The surface that the binder covers is a shallow patch built from three kinds of structure: a helix that presents an aromatic side chain and a few small or aliphatic ones, the edge of a strand lined with serines, and two loops, one rich in proline and glycine, the other carrying a lysine. The target is a DUF1902 domain-containing protein from Streptosporangiaceae, and the sequence shown may be one domain of it. The binder is a 65-residue minibinder.

Target sequence: MTAHRLTFKVTRSRALDTGEDVWVALAVGAPGSVSGESLAELVEEVEAVKHFCLGLPKETPVSVEYVYELPGLPQDVLTSYRRERAHLDESARAIAVRLREAGLSERDSAMLLDVPESRTDLLERSA

Starting binder sequence: MPAIVEQFFENLRRYLESLKPSEFREALVKARRLLQEMLKRVPSERDKAEAIRAFIEMAEEFLSQ

Backbone model:
């Protein structure tokens, strides 16, 4: 009940004034839309307006979810891929804890998990 | 006036009420941009004009404080 969520439907569109392709995010069940030349820019714009869209004070925690609608890519494929990656990462983190308890180095743990040593988010305890 | 536009103004009022008066002008500039983008999807010119008038009235209300 205290968690606020806001979903944006994200599509590609052609800007009427420039003819260039842009990303457009449209809020679902709330007023608001933003655009950006890149997904990174789009996300920045969404984060800047999410409280306006919900009528909430600017310090209220809001979790944003993105649903991408792309031609030639069924919606559930990308969503399933991201969900499976999240589950795999959670499993890897749990295994890494056990490997560390068994005395293994991060390098050896990374090799057993088949992940790069740079994935410190998986290999280390929360700092 | 379309329901989504009415929701926009309800949410804008709540948001503005959570701010200090010194923050109203910046917030209203951002809100105006959001309204303009949303109105591109409103087919009725009468509804667009009503929304613009409502925005000006709300801006005058908050900036006069």
């Amino acid at each position: 009940m205290t968690a606020h969520r806001l979903t944006f439907k994200v599509t590609r569109s052609r800007a009427l004034d420039t003819g260039e392709d842009v990303w457009v995010a449209l809020a679902v069940g709330a007023p608001g839309s933003v655009s950006g030349e890149s997904l990174a820019e789009l996300v920045e714009e969404v984060e800047a307006v999410k409280h306006f869209c919900l009528g909430l004070p600017k310090e209220t925690p809001v979790s944003v979810e993105y649903v991408y609608e792309l031609p030639g890519l069924p919606q559930d494929v990308l969503t399933s891929y991201r969900r499976e990656r999240a589950h795999l990462d959670e499993s890897a983190r749990a295994i890494a804890v056990r490997l560390r308890e068994a005395g293994l180095s991060e390098r050896d743990s990374a090799m057993l998990l088949d992940v790069p040593e740079s994935r410190t988010d998986l290999l280390e305890r929360s700092a | 006036m379309p329901a989504i536009v009415e929701q926009f103004f309800e949410n804008l009022r709540r948001y503005l009420e959570s701010l200090k008066p010194s923050e109203f002008r910046e917030a209203l500039v951002k809100a105006r941009r959001l309204l303009q983008e949303m109105l591109k999807r409103v087919p009725s010119e009468r509804d667009k004009a009503e929304a613009i008038r409502a925005f000006i009235e709300m801006a005058e209300e908050f900036l006069s404080q």

Structures and affinity changes alike are computed, by a model that scores predicted interfaces; nothing here is measured, and whether any of these designs binds is unknown.

On the target, Glu45 to Leu54 lie in the helix, Ser33 to Ser35 in the strand, Ala30 to Gly32 in one loop and Gly55 to Lys58 in the other. The binder meets them with two helices. Helix 1 runs its contacts from Ile4 to Ser18, Leu19 sits in the connecting loop, and helix 2 contributes residues from Glu23 to Arg41. Each variant below is compared with the parent, the best design so far, and replaces it only if it is predicted to be better.

### Variant 1: F8M/E37N

Two mutations are made together in the starting design. Phe8, on helix 1, lies against target Pro31; Glu37, on helix 2, touches target Ser33. Predicted affinity rises, and the double variant becomes the parent. Met8 and Asn37 keep those same contacts, while elsewhere binder Ala31 meets Phe52, Arg33 forms a salt bridge with Glu45, and Leu34 reaches Gly32. The gain may come from these added contacts, but the pair alone cannot show which mutation matters.

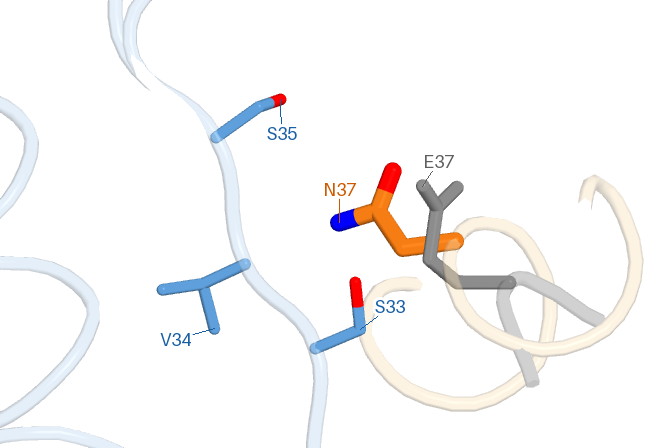
Close-up of E37N with target residues Ser33, Val34 and Ser35 in blue, the old side chain in gray and the new one in orange. Only one of the repeated predictions is pictured each time, with dashes for its possible hydrogen bonds; the text counts only contacts that most of the models share.

### Variant 2: A27L

Ala27 sits on helix 2, where its small side chain rests against the ring of target Phe52. The mutation to leucine is expected to reduce affinity greatly, so the parent stays. The model no longer settles on a reliable placement for the binder. A likely reason is size: leucine adds bulk where the helix lies close to Phe52.

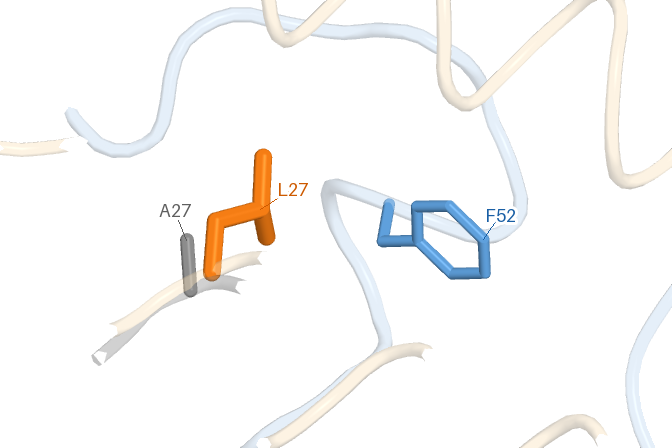
Close-up of A27L beside target Phe52.

### Variant 3: Y15Q

Tyr15, on helix 1, touches three target residues: His51 and Phe52 on the helix and Lys58 in the loop. Replacing it with glutamine makes the modelled interaction much weaker, and the parent is kept. No dependable binding arrangement remains. Glutamine is polar and has no aromatic ring, so it probably cannot replace the broad contact that tyrosine makes.

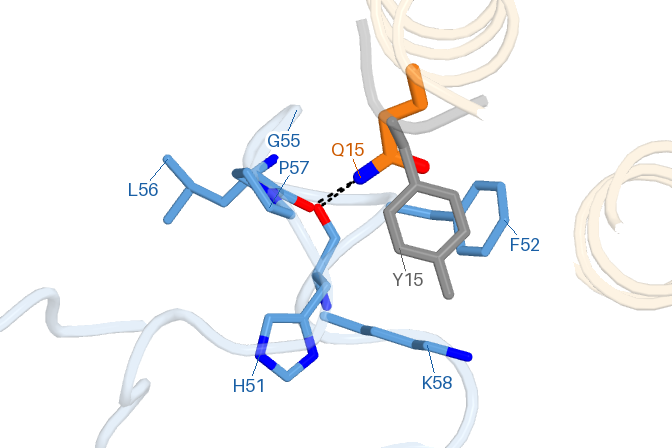
Close-up of Y15Q with target residues His51, Phe52, Gly55, Leu56, Pro57 and Lys58.

### Variant 4: R41K

Arg41 lies near the end of helix 2 and hydrogen-bonds to target Ser33. Lysine keeps the positive charge. Predicted affinity is essentially unchanged, and the mutation is not carried forward. Lys41 has no lasting contact with the target, which suggests that the arginine's hydrogen bond contributes little to the prediction.

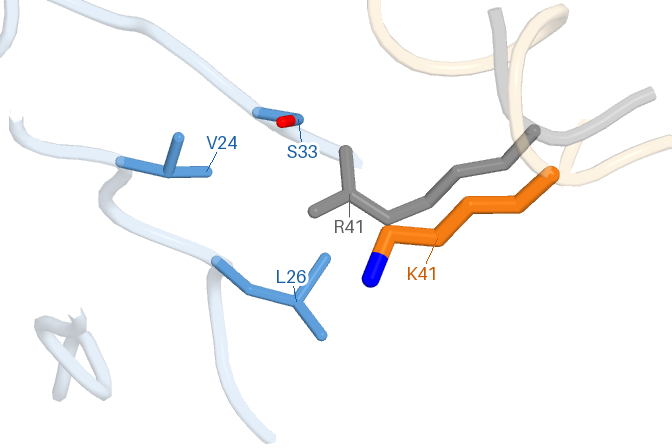
Close-up of R41K with target residues Val24, Leu26 and Ser33.

### Variant 5: E23I

Glu23, at the start of helix 2, forms a salt bridge with target Lys58. Isoleucine at this position is computed to be strongly unfavorable, and the parent stands. The predicted complex loses its definition. Isoleucine has no charge to offer Lys58, so the loss of the ion pair is the probable cause.

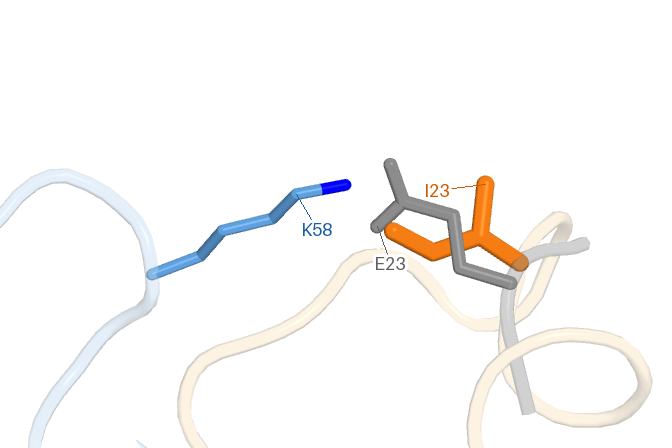
Close-up of E23I with target Lys58.

### Variant 6: Y15R

Tyr15 is mutated again, this time to arginine. In the parent it still lies against target His51, Phe52 and Lys58. Predicted affinity falls sharply, and the tyrosine is retained. The model finds no trustworthy pose. Like glutamine, arginine lacks the aromatic ring; it also brings a positive charge close to Lys58, which is likely to be repelled.

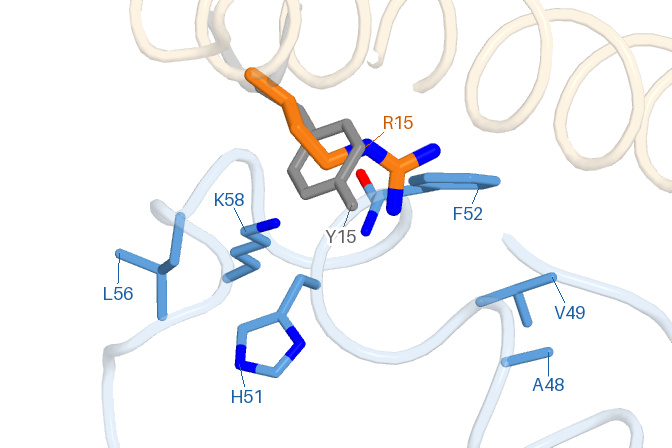
Close-up of Y15R, laid onto the earlier design's pose, with target residues Ala48, Val49, His51, Phe52, Leu56 and Lys58.

### Variant 7: N37E

Asn37, on helix 2, touches target Ser33. This mutation restores the glutamate of the starting design while leaving Met8 in place. It is expected to enhance affinity by a large margin, and the variant becomes the parent. Glu37 now reaches Val34 as well as Ser33, perhaps because its side chain is longer. The new parent differs from the starting design only by F8M, so the predicted gain over the start now rests on that mutation alone.

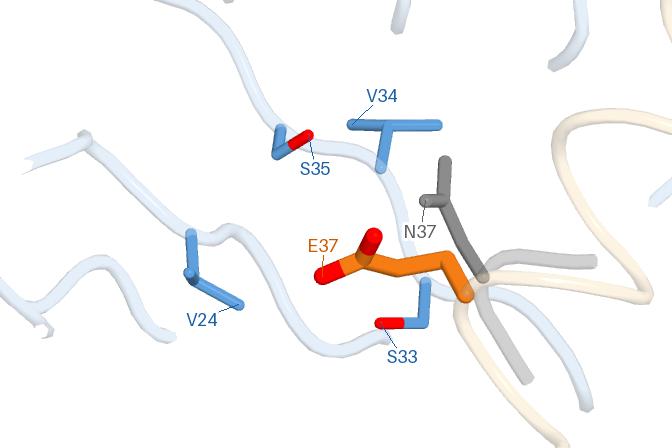
Close-up of N37E with target residues Val24, Ser33, Val34 and Ser35.

### Variant 8: M38L

Met38 sits on helix 2 over the target loop, touching Pro31 and Gly32. Leucine is also hydrophobic, but shorter. The modelled interaction gets much weaker, and methionine stays. Leu38 makes only a marginal contact with Pro31 and none with Gly32, while Lys30 loses Ala48 and Glu37 loses Val34. The shorter side chain probably fails to fill the space that methionine occupies.

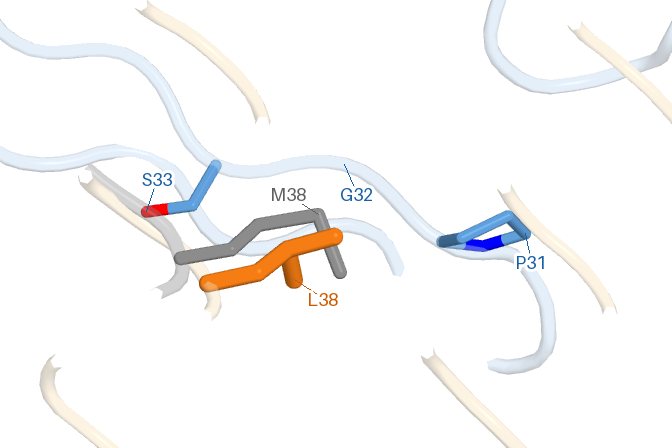
Close-up of M38L with target residues Pro31, Gly32 and Ser33.

### Variant 9: Q7M

Gln7, on helix 1, lies against target Pro31. Its replacement by methionine is computed to be unfavorable, though less severely than many changes here, and the parent is unchanged. Met7 still touches Pro31. The losses are elsewhere: Met8 leaves Phe52 and Glu37 leaves Val34. The added hydrophobic side chain may shift the binder slightly, but the local contact does not explain the fall.

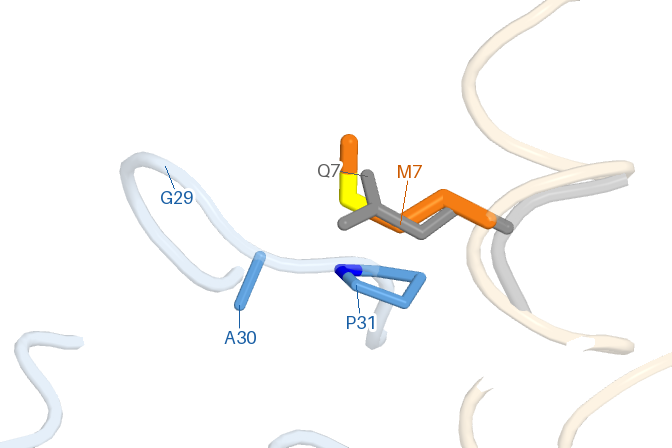
Close-up of Q7M with target residues Gly29, Ala30 and Pro31.

### Variant 10: S18I

Ser18 closes helix 1 and touches target Pro57. Isoleucine is larger and hydrophobic. Affinity is predicted to drop steeply, so serine remains in the parent. The binder has no well-defined position in the resulting model. The likeliest reason is bulk, since a small side chain is replaced by a branched one right beside the loop.

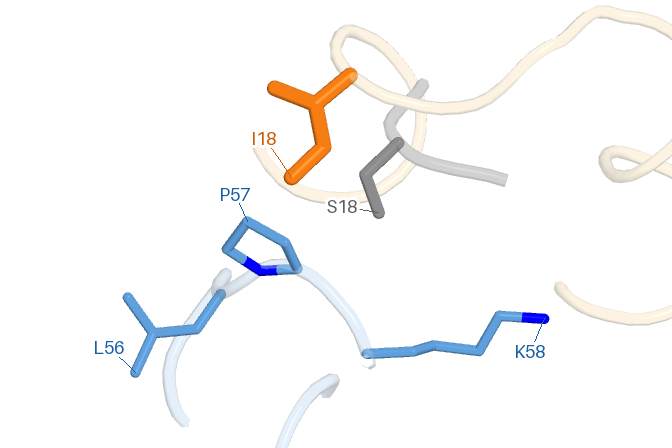
Close-up of S18I with target residues Leu56, Pro57 and Lys58.

### Variant 11: A31E

Ala31, on helix 2, is another small residue facing target Phe52. Glutamate there is expected to reduce affinity greatly, and the parent keeps its alanine. The prediction gives no convincing arrangement of the two chains. A larger, charged side chain is probably a poor match for the nonpolar ring.

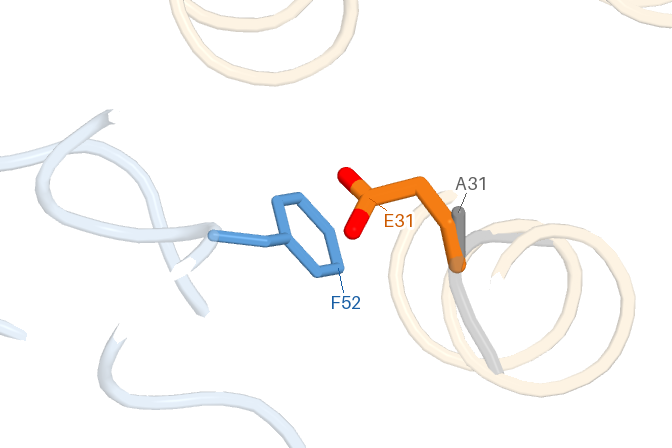
Close-up of A31E, laid onto the earlier design's pose, with target Phe52.

### Variant 12: L12E

Leu12, in the middle of helix 1, also lies against target Phe52. With glutamate in its place the modelled interaction becomes far weaker, and the mutation is dropped. The interface can no longer be placed with assurance. Exchanging an aliphatic side chain for a negative charge likely removes the hydrophobic contact with Phe52.

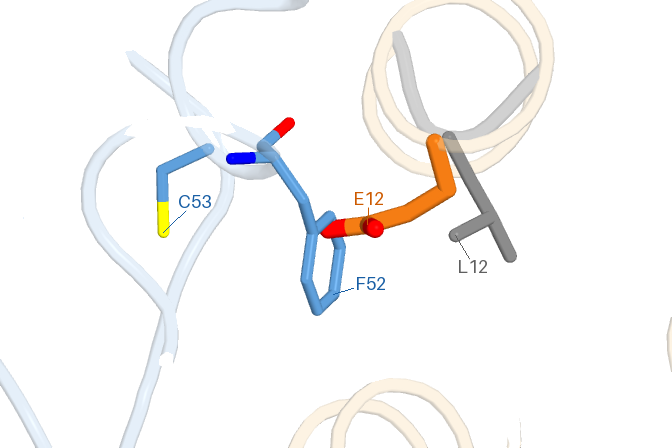
Close-up of L12E, laid onto the earlier design's pose, with target residues Phe52 and Cys53.

### Variant 13: E23Q

Glu23 and its salt bridge with target Lys58 are tested again, now with glutamine, which is nearly the same size but neutral. Predicted affinity falls by a large amount, and glutamate is kept. Gln23 holds no stable contact. Met8 and Leu12 lose Phe52, and Leu19 loses Lys58, although Lys30 gains Phe52. Because size hardly changes, the missing negative charge is the simplest explanation.

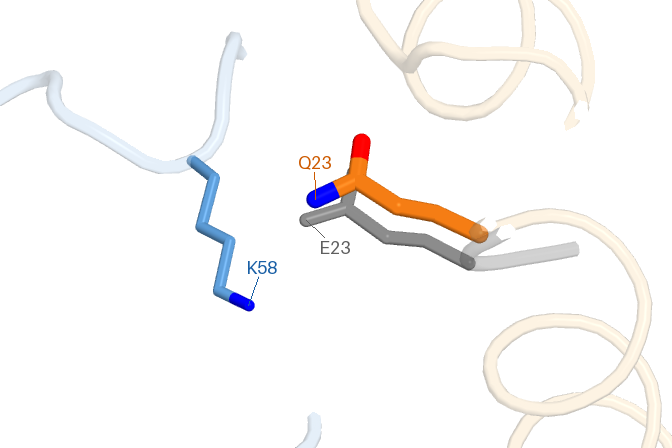
Close-up of E23Q with target Lys58.

### Variant 14: L12Y/L19V

Two leucines are mutated together: Leu12 on helix 1, against target Phe52, and Leu19 in the binder's loop, against target Lys58. The combination is computed to be unfavorable, and neither mutation is carried forward. Tyr12 and Val19 keep their partners, and Lys30 gains Phe52. However, Met8 and Leu34 lose Phe52, and Lys30 loses Ala48. The larger ring at position 12 may disturb its neighbors, but the share of each mutation is unknown.

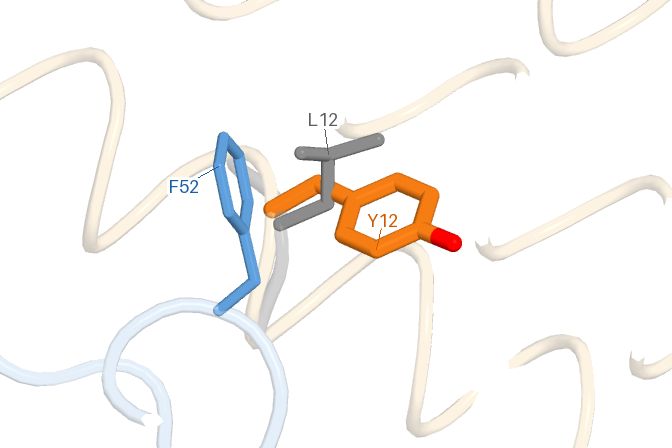
Close-up of L12Y with target Phe52.

### Variant 15: M8F/E37H

Met8, on helix 1, touches target Pro31 and Phe52; Glu37, on helix 2, touches Ser33 and Val34. Phenylalanine and histidine replace them together. The pair is expected to reduce affinity greatly, and the parent survives. His37 actually gains hydrogen bonds to Ser33 and Ser35 and a contact with Ser35, but Phe8 keeps only Pro31, and Lys30 loses Ala48. The lost contact with Phe52 may outweigh the new hydrogen bonds, although the two mutations are not separated.

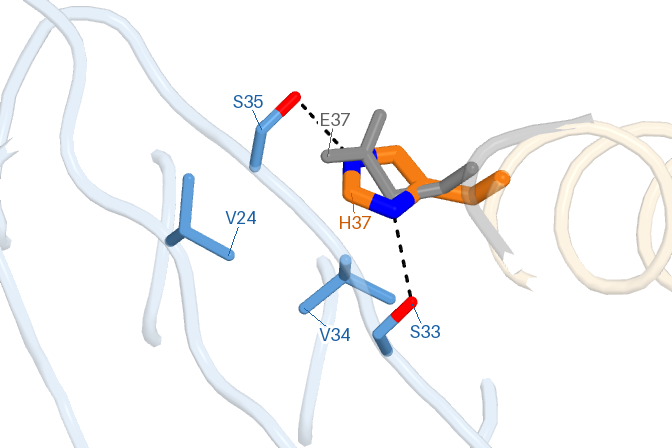
Close-up of E37H with target residues Val24, Ser33, Val34 and Ser35.

### Variant 16: L34T

Leu34 lies on helix 2 against target Gly32, Val49 and Phe52. Threonine is smaller and more polar. Predicted affinity rises, and the variant becomes the parent. Thr34 keeps Gly32 and Phe52 but gives up Val49. Fewer contacts do not explain a gain; a smaller side chain may simply fit better here.

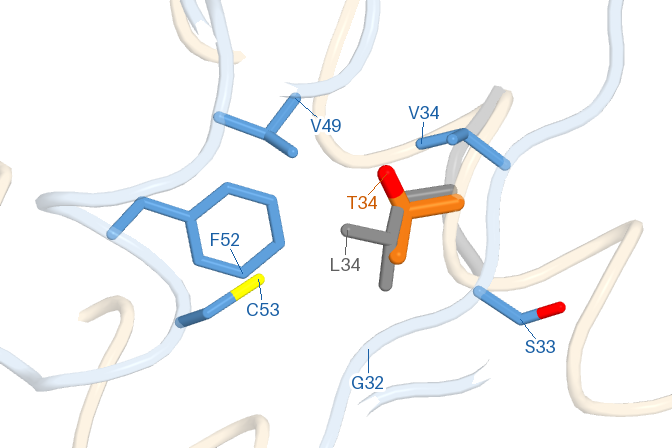
Close-up of L34T with target residues Gly32, Ser33, Val34, Val49, Phe52 and Cys53.

### Variant 17: K30H

Lys30, on helix 2, rests against target Ala48. Its mutation to histidine makes the modelled interaction stronger, and the new variant is the parent from here on. His30 hydrogen-bonds to Glu45 and touches both Ala48 and Val49, while Glu37 gains a hydrogen bond to Ser35. Histidine's polar ring probably suits a spot that has an acidic residue next to small nonpolar ones.

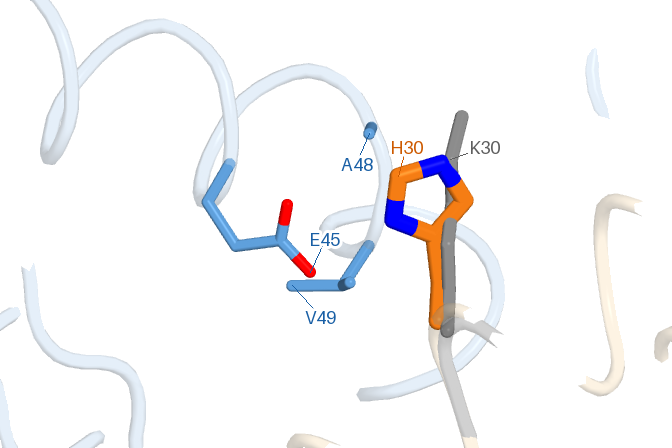
Close-up of K30H with target residues Glu45, Ala48 and Val49.

### Variant 18: R33I

Arg33, on helix 2, forms a salt bridge with target Glu45. Isoleucine in its place is computed to be highly unfavorable, and arginine stays. The model has no firm solution for the complex. An uncharged side chain cannot pair with Glu45, which is the probable source of the loss.

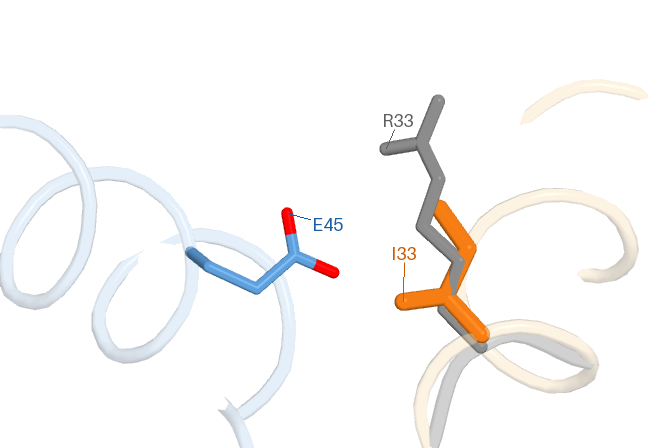
Close-up of R33I, laid onto the earlier design's pose, with target Glu45.

### Variant 19: E23R/R33Y

Both salt-bridging residues of helix 2 change at once: Glu23, paired with target Lys58, and Arg33, paired with target Glu45. Predicted affinity falls sharply, and the parent is retained. No credible pose emerges. Arg23 would set like charges against each other at Lys58, and Tyr33 cannot form the ion pair with Glu45. Either could account for the result, and the variant does not divide the blame.

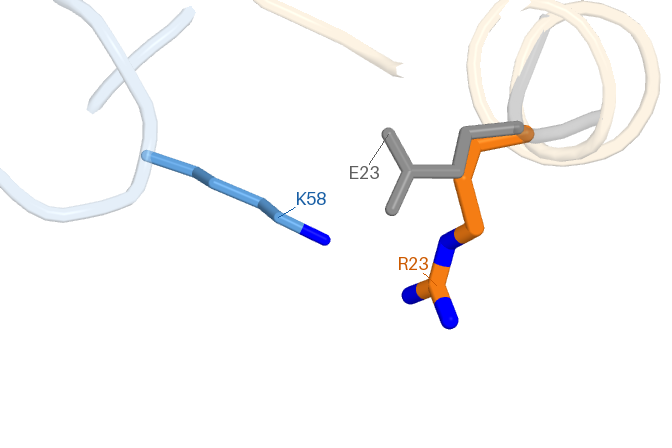
Close-up of E23R, laid onto the earlier design's pose, with target Lys58.

### The final design

The best design overall is the parent that emerges from K30H. It carries three mutations relative to the start, F8M, K30H and L34T, and its predicted affinity is far higher than that of the starting design. The model places its interface with confidence.

Final binder sequence: MPAIVEQMFENLRRYLESLKPSEFREALVHARRTLQEMLKRVPSERDKAEAIRAFIEMAEEFLSQ

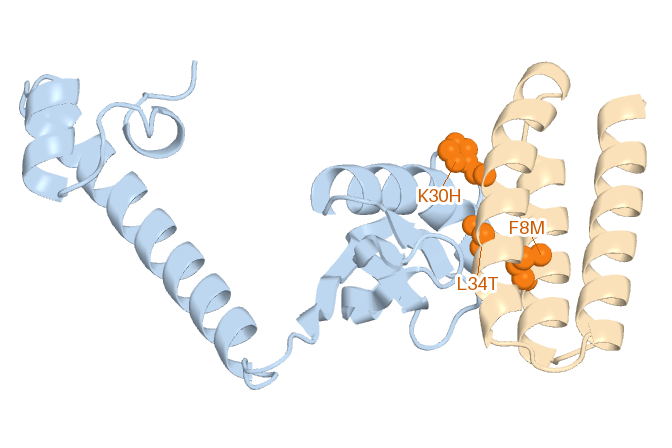
The whole final complex, with the target in pale blue, the binder in pale orange and the side chains that differ from the start as orange spheres.

### What this target wants from a binder

The predictions favor a binder that surrounds target Phe52 with well-sized, mostly nonpolar side chains. Tyr15 appears to need its aromatic ring, since neither glutamine nor arginine replaces it. Leu12 should not become acidic, and tyrosine there looks unhelpful, though it was tried only alongside L19V. Ala27 and Ala31 are best kept small, and threonine is preferred to leucine at position 34.

Charge matters at two places. Position 23 calls for a negative side chain facing Lys58: isoleucine and glutamine both fail in the model, and arginine does so in a double variant. Position 33 calls for a positive one facing Glu45, and histidine at position 30 adds a polar contact to that same glutamate.

Over the loop at Pro31 and Gly32, methionine is favored at positions 8 and 38, while glutamine is preferred to methionine at position 7. Glutamate suits position 37, beside the serine-lined strand, better than asparagine; histidine remains uncertain because it was tested together with M8F. Ser18, next to Pro57, should stay small. Arg41 appears tolerant, at least of lysine.

The changes to avoid are added bulk beside Phe52 or Pro57, a lost or reversed charge opposite Lys58, and a lost charge opposite Glu45. A contact count alone is a poor guide: L34T is predicted to help while touching less, and Q7M to hurt while keeping its own contact.